# Fitting a minibinder to 5-hydroxyisourate hydrolase

This site on 5-hydroxyisourate hydrolase mixes oily side chains with histidines, charged groups and exposed loop backbone. A binder has to cover the greasy parts while compensating any polar group it takes out of water.

The target sequence: MITTHVLDTAAGRPGKQIAIELERDVGGSWHPVGRGTTDDDGRLRTLTPAGPVEPGTYRIRFATGAYLAALGQTGFFPVVEIQFTVDDGAQHYHVPLLLSPYGYSTYRGS

The starting binder, 68 residues long: SNLFARLIPAHQKALRAIMRTFMRLMAEEREEMKGFGSEGQAEAQLAQAMRLFYGAMRKEMKRLLAQQ

Here is the predicted structure of the unmutated complex.
Amino acid sequence: MITTHVLDTAAGRPGKQIAIELERDVGGSWHPVGRGTTDDDGRLRTLTPAGPVEPGTYRIRFATGAYLAALGQTGFFPVVEIQFTVDDGAQHYHVPLLLSPYGYSTYRGS
Amino acid sequence: SNLFARLIPAHQKALRAIMRTFMRLMAEEREEMKGFGSEGQAEAQLAQAMRLFYGAMRKEMKRLLAQQ
């Protein structure tokens, strides 16, 4: 299963109501895997169904520009896009976004 | 902090709620890191996020004080 969490570190808040798209590379094309909007805790709990995912290269995209615009802010990052690999699709892959005005970080958790 | 003590109670209450929420979220992310074996690098990223958060909170306290 693939999960994410958005923390708005400049505001000290969860990044709520951020649109997220998750895709997998299939033969050189990005195919949709999951999408949704973060909840009040900045989590998208339904990004993938429970259980295994296909191995491969994934791309998670966060609509950070629209999020910041809704808060009346101009964002440096209109979209944050993170690619990562899944080797064992039975494992849990947690890929969070720690968002700041002029920087972000991510990591793999489980 | 001296800035926090100068805020009116309504602003103090709002900032406490933000701080409490952020600390919970950081604790949750720290727990999710432990299962992968990259704790040192991930801890550094969380520590950087904490520093940015405290800096942002200090700026917000100054902004609120200027409005009082």

All structures and outcomes here are computed, so changes in binding are predictions rather than measurements. Each candidate is compared with the baseline, the best design so far. Substituted residues belong to the binder, and their contact partners to the target.

## 1. What does methionine 33 to lysine do?

Met33 sits in helix 1, its contacts unknown because the starting binder cannot be placed reliably. The candidate ranks worse. Its pose is also uncertain, leaving the loss unexplained.

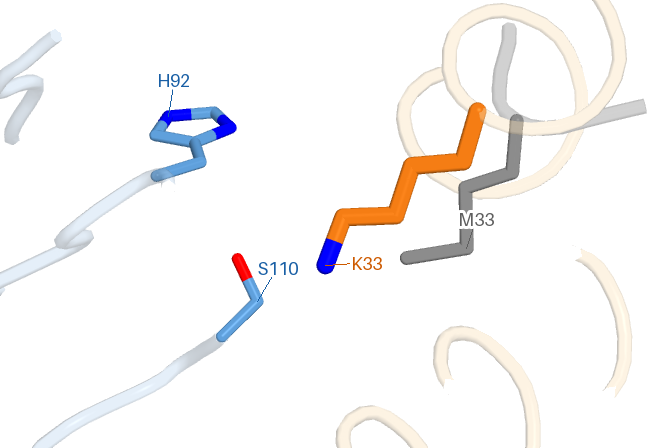
Methionine 33 (gray, overlaid on the new pose) to lysine (orange), with target His92 and Ser110 (blue). In every panel, a dashed line is a polar contact in that particular model; the text counts only contacts that most of the models share.

## 2. What about phenylalanine 22 to isoleucine?

Phe22, also in helix 1, has no assignable partners. Predicted affinity is about the same with the smaller, branched side chain, and the pose stays unresolved.

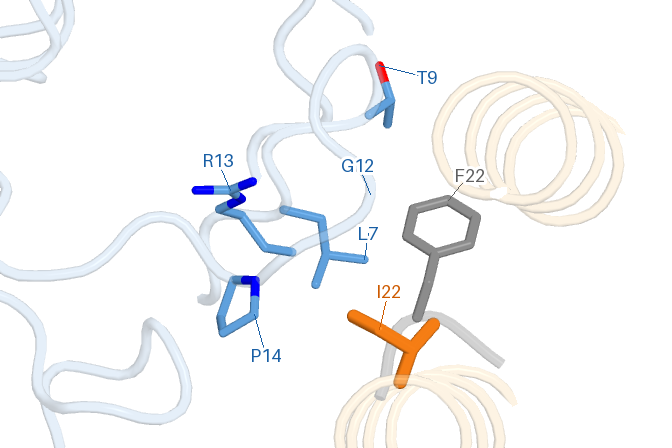
Phenylalanine 22 to isoleucine, with target Leu7, Gly12 and Arg13.

## 3. How does leucine 25 to tryptophan fare?

Leu25 lies a turn further along, its contacts equally unknown. This candidate ranks worse. Tryptophan may be too bulky, though no dependable structure shows that.

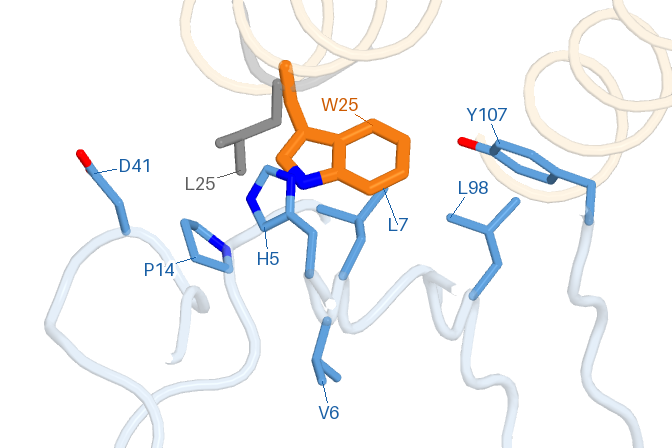
Leucine 25 to tryptophan, with target His5, Leu7 and Pro14.

## 4. And phenylalanine 22 to asparagine?

Phe22, still unplaced, trades its ring for a polar amide. The ranking hardly moves, and there are no trustworthy contacts to interpret.

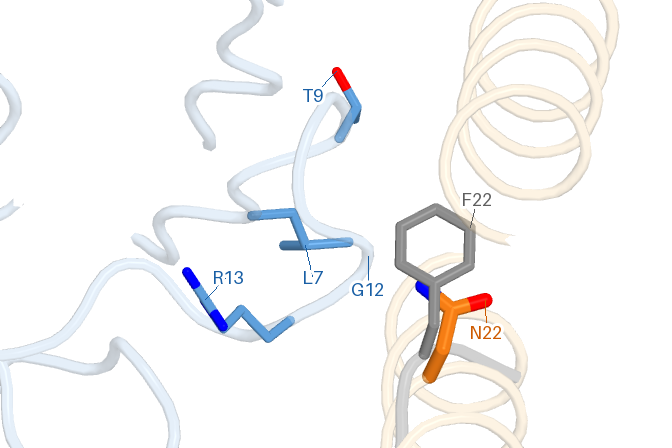
Phenylalanine 22 to asparagine, with target Leu7, Gly12 and Arg13.

## 5. What comes of arginine 24 to leucine with methionine 33 to glycine?

Neither helix 1 residue has known partners. Predicted affinity is lower. Glycine can destabilize a helix, but the pose remains uncertain and either substitution could be responsible.

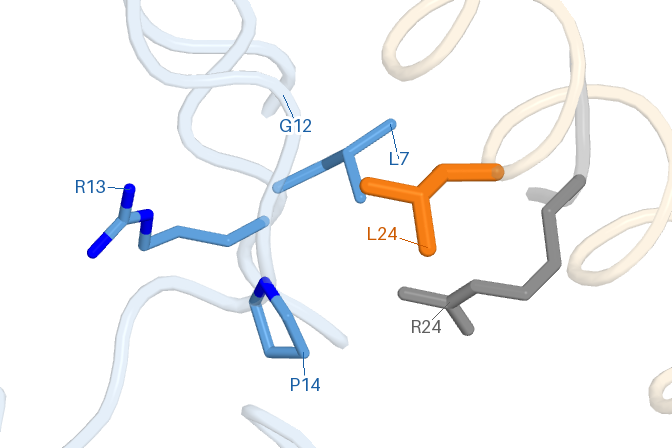
Arginine 24 to leucine, old binder overlaid on the new pose, with target Leu7, Arg13 and Pro14.

## 6. What does glutamate 32 to serine do?

Glu32 sits late in helix 1, without established contacts. The candidate ranks better and becomes the baseline. The binder now has a credible pose, with Ser32 hydrogen bonding to target Ser110, backbone to backbone. That bond needs no particular side chain, so it does not fully explain the gain.

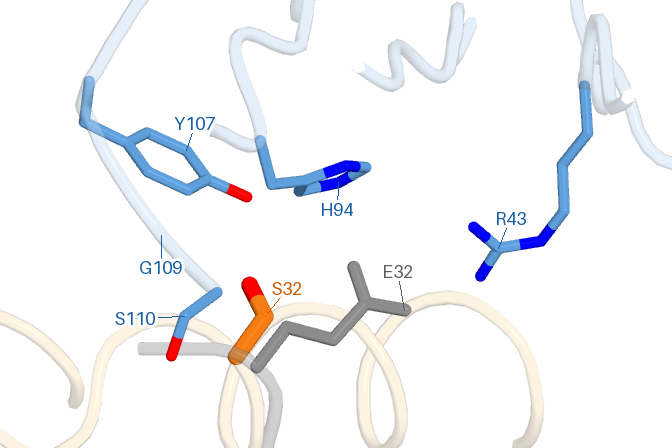
Glutamate 32 to serine, with target Arg43, His94 and Ser110.

## 7. How about isoleucine 18 to aspartate with methionine 26 to tyrosine?

In helix 1, Ile18 rests against target Arg13 and Met26 grazes Leu7. Predicted affinity is essentially unchanged. Asp18 forms a salt bridge with Arg13, while Tyr26 finds no lasting partner. The bridge may only repay the lost packing.

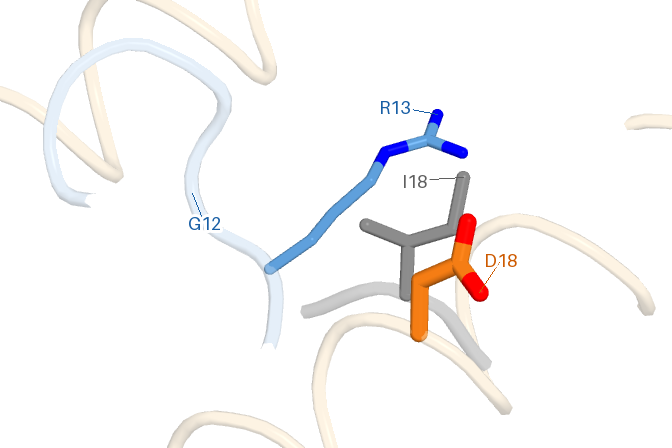
Isoleucine 18 to aspartate, with target Gly12 and Arg13.

## 8. And isoleucine 18 to arginine?

Ile18 again starts against target Arg13. Predicted affinity is higher, and Arg18 is carried forward. It lies along Arg13 and hydrogen bonds to the backbone of Ala11, while binder Phe22 also gains contact with Arg13. These additions apparently outweigh the repulsion between neighboring positive charges.

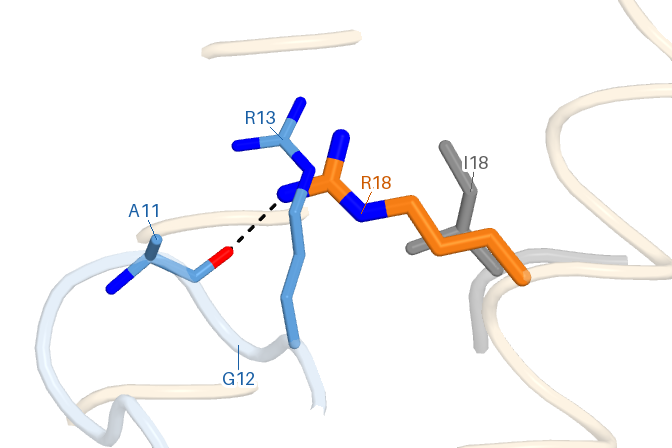
Isoleucine 18 to arginine, with target Ala11, Gly12 and Arg13.

## 9. How does phenylalanine 22 to aspartate fare?

Phe22 now covers target Leu7, Gly12 and Arg13. The candidate ranks worse. Asp22 only brushes Gly12 and Pro14, and binder Leu25 and Glu29 lose their packing against Leu7 and Pro96, respectively. The ring, dispensable in the unplaced starting binder, seems to matter once the pose is established.

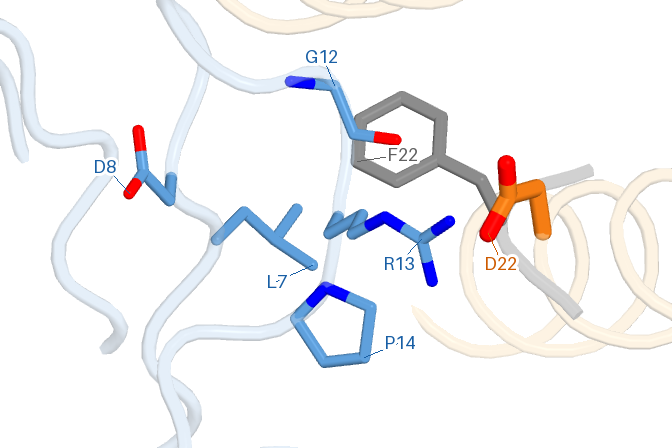
Phenylalanine 22 to aspartate, with target Leu7, Gly12 and Pro14.

## 10. What happens with leucine 25 to lysine?

Leu25 nestles among target His5, Leu7, Pro14 and Asp41. Predicted affinity is far lower. Lys25 keeps Leu7 and makes a salt bridge to Asp41 and a hydrogen bond to its backbone, but leaves His5 and Pro14 and approaches positive Arg43. The polar gains probably cannot replace leucine's close hydrophobic fit.

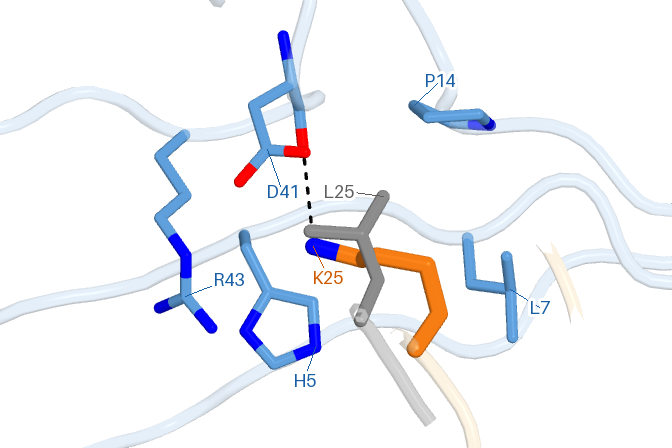
Leucine 25 to lysine, with target Leu7, Asp41 and Arg43.

## 11. What does glutamate 29 to aspartate do?

From helix 1, Glu29 hydrogen bonds to target His5, His94 and Tyr107, touches Pro96 and pairs with Arg43. The candidate ranks far worse. Asp29 retains His5 and Tyr107 but loses the rest. Its charge is the same, so being a carbon shorter is the likely problem.

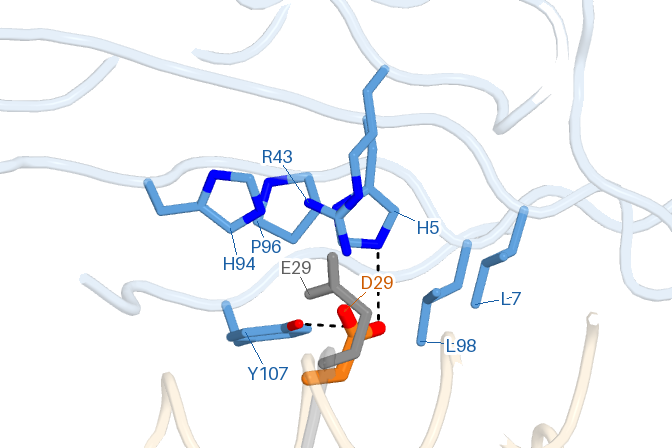
Glutamate 29 to aspartate, with target His5, Arg43, His94 and Tyr107.

## 12. What about serine 32 to glutamate with leucine 52 to threonine?

Ser32 holds the backbone of target Ser110, and Leu52, in helix 2, touches Thr9. The pair ranks about level with the baseline. Glu32 keeps the backbone bond, meets His94 and forms a salt bridge with Arg43, while Thr52 shifts to Ala10. Packing lost at binder Phe22 and Leu25 may offset the gains.

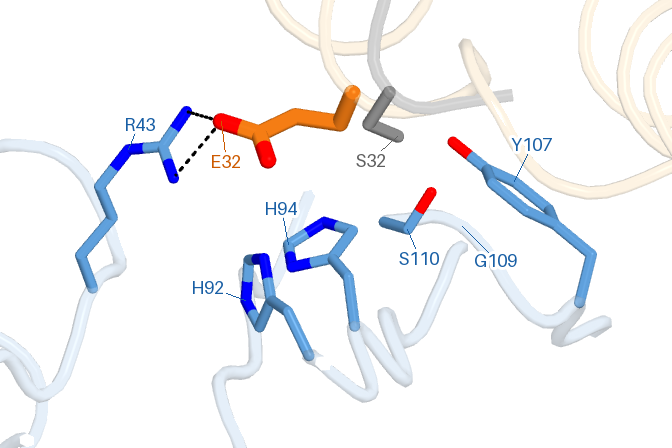
Serine 32 to glutamate, with target Arg43, His94 and Ser110.

## 13. And leucine 52 to threonine alone?

Leu52 leans on target Thr9. Predicted affinity holds steady, so the baseline stays. Thr52 touches the same residue, suggesting that a smaller side chain suffices.

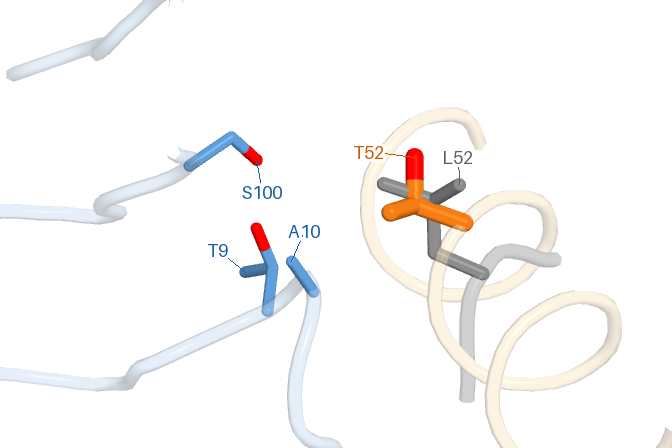
Leucine 52 to threonine, with target Thr9, Ala10 and Ser100.

## 14. What comes of phenylalanine 22 to serine?

Phe22 spans target Leu7, Gly12 and Arg13. With serine, the design ranks worse. Ser22 hydrogen bonds to the backbone of Gly12, apparently a poor exchange for the ring's broad coverage in this pose.

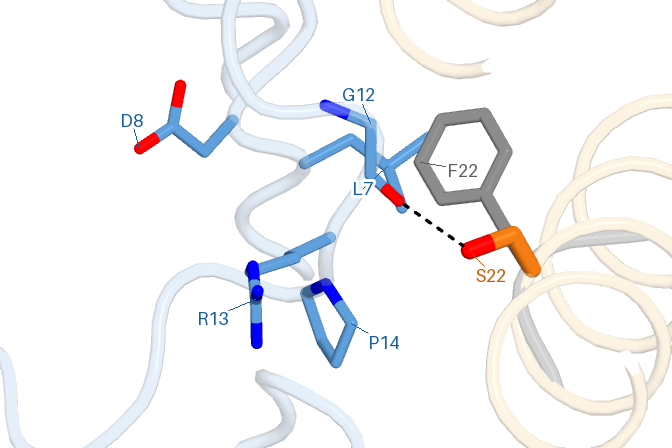
Phenylalanine 22 to serine, with target Leu7, Gly12 and Arg13.

## 15. How do serine 32 to aspartate and phenylalanine 36 to arginine fare?

Ser32 bonds to target Ser110, while Phe36, in the binder's loop, lies across Arg108, Gly109 and Ser110. Predicted affinity is lower. Asp32 preserves the backbone bond and touches His94, but Arg36 gives up the packing and puts positive charge near Arg108. That is a plausible cause, although neither substitution is tested alone.

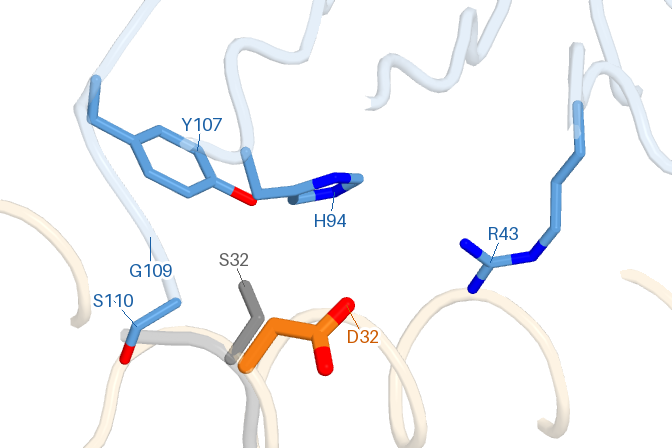
Serine 32 to aspartate, with target His94 and Ser110.

## 16. What about glutamate 28 to methionine with alanine 42 to leucine?

Glu28 in helix 1 forms a salt bridge with target Arg43, and Ala42 in helix 2 touches Tyr107. This pair ranks worse. Met28 merely rests on Arg43, Leu42 has no consistent partner, and binder Glu29 also loses its bridge to Arg43. Leaving that charge unpaired may contribute.

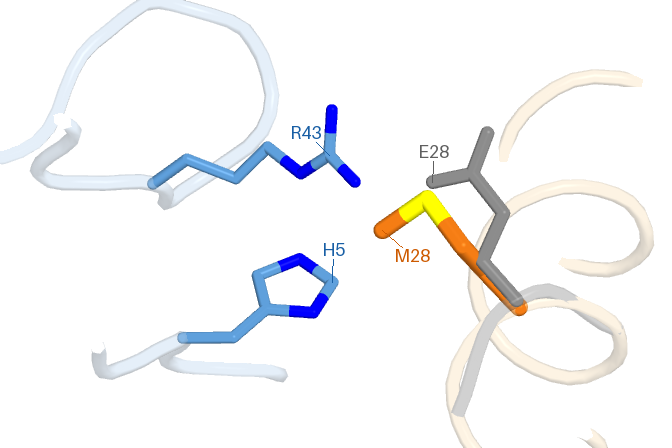
Glutamate 28 to methionine, with target His5 and Arg43.

## 17. What happens with glycine 37 to leucine and alanine 42 to tryptophan?

Gly37, in the loop, makes no stable contact, while Ala42 meets target Tyr107. The candidate ranks better, and both substitutions join the baseline. Leu37 now presses against Tyr107, whereas Trp42 has no persistent partner. The new loop packing may help, but the two effects cannot be separated.

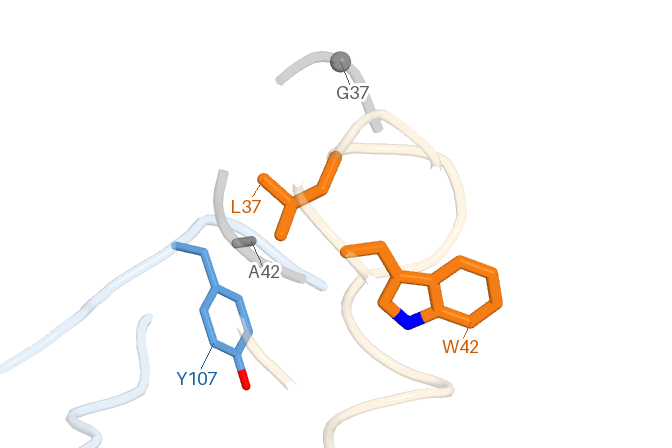
Glycine 37 to leucine and alanine 42 to tryptophan, old binder overlaid on the new pose, with target Tyr107.

## 18. How about arginine 18 to histidine with phenylalanine 36 to serine?

Arg18 engages target Ala11 and Arg13, and Phe36 covers Arg108 through Ser110. Predicted affinity is much lower, and the binder can no longer be placed reliably. Weakening two separate footholds at once could explain this.

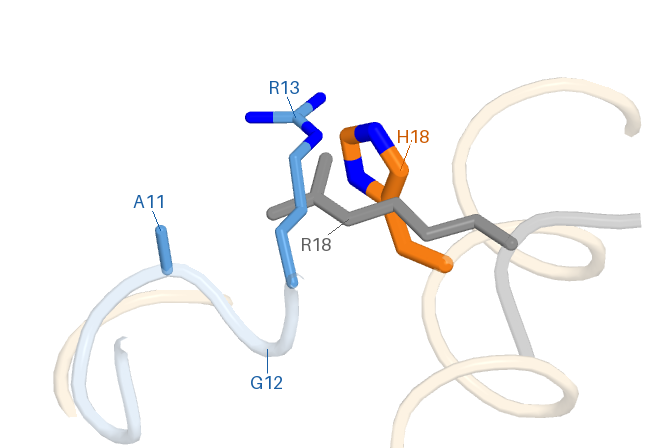
Arginine 18 to histidine, with target Ala11, Gly12 and Arg13.

## 19. What comes of glutamine 45 to isoleucine with leucine 52 to threonine?

In helix 2, Gln45 hydrogen bonds to target Ser105 and Leu52 touches Thr9. The candidate ranks far better, and both substitutions are kept. Ile45 fits against Ser105 and Tyr107, while Thr52 contacts Thr9 and Ala10 and hydrogen bonds to Ser100. Binder Met26 also reaches Leu98. Threonine alone makes little difference on an earlier baseline, so the gain probably reflects isoleucine's packing or the combination.

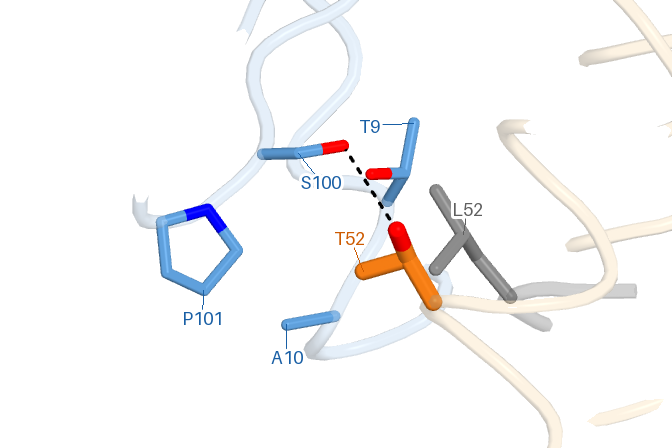
Leucine 52 to threonine, with target Thr9, Ala10 and Ser100.

## What does this target want from a binder?

Candidate 19 is the best overall, with a confidently modelled interface and far higher predicted affinity than the start. It carries Arg18, Ser32, Leu37, Trp42, Ile45 and Thr52.

Its sequence: SNLFARLIPAHQKALRARMRTFMRLMAEERESMKGFLSEGQWEAILAQAMRTFYGAMRKEMKRLLAQQ

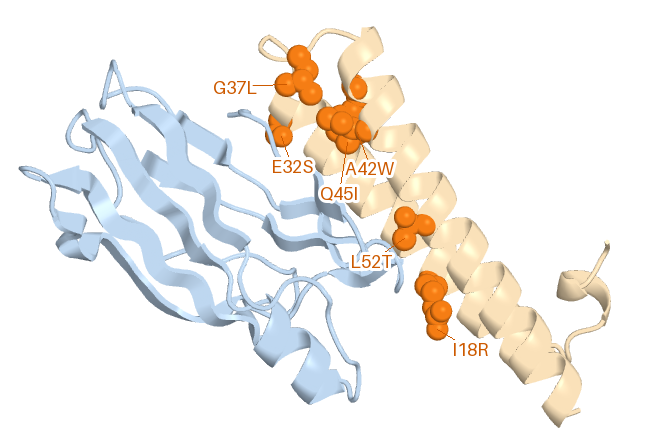
The final complex, with the target pale blue, the binder pale orange and side chains that differ from the start as orange spheres.

Along helix 1, the predictions favor glutamate at 29, long enough to reach target His5, His94 and Tyr107 together. Beside it they favor a medium-sized hydrophobic residue, Leu25, against target Leu7 and Pro14, and a ring at 22 over Gly12. Arginine suits position 18, near target Ala11, and an acid at 28 appears useful opposite Arg43. Position 32 bonds through its backbone, and its side chain preference is less clear.

In the loop and helix 2, the predictions favor hydrophobic cover: Phe36 over the target's last residues, and Leu37 and Ile45 around target Tyr107, which binder Met33 and Trp42 also touch in the final model. Thr52 offers a hydroxyl to target Ser100. These preferences rest mostly on paired substitutions, so individual credit is uncertain.

The predictions argue against shortening Glu29, putting lysine or tryptophan at 25, or replacing the seated rings at 22 and probably 36 with polar groups. Here a new salt bridge or hydrogen bond seldom makes up for the packing it displaces.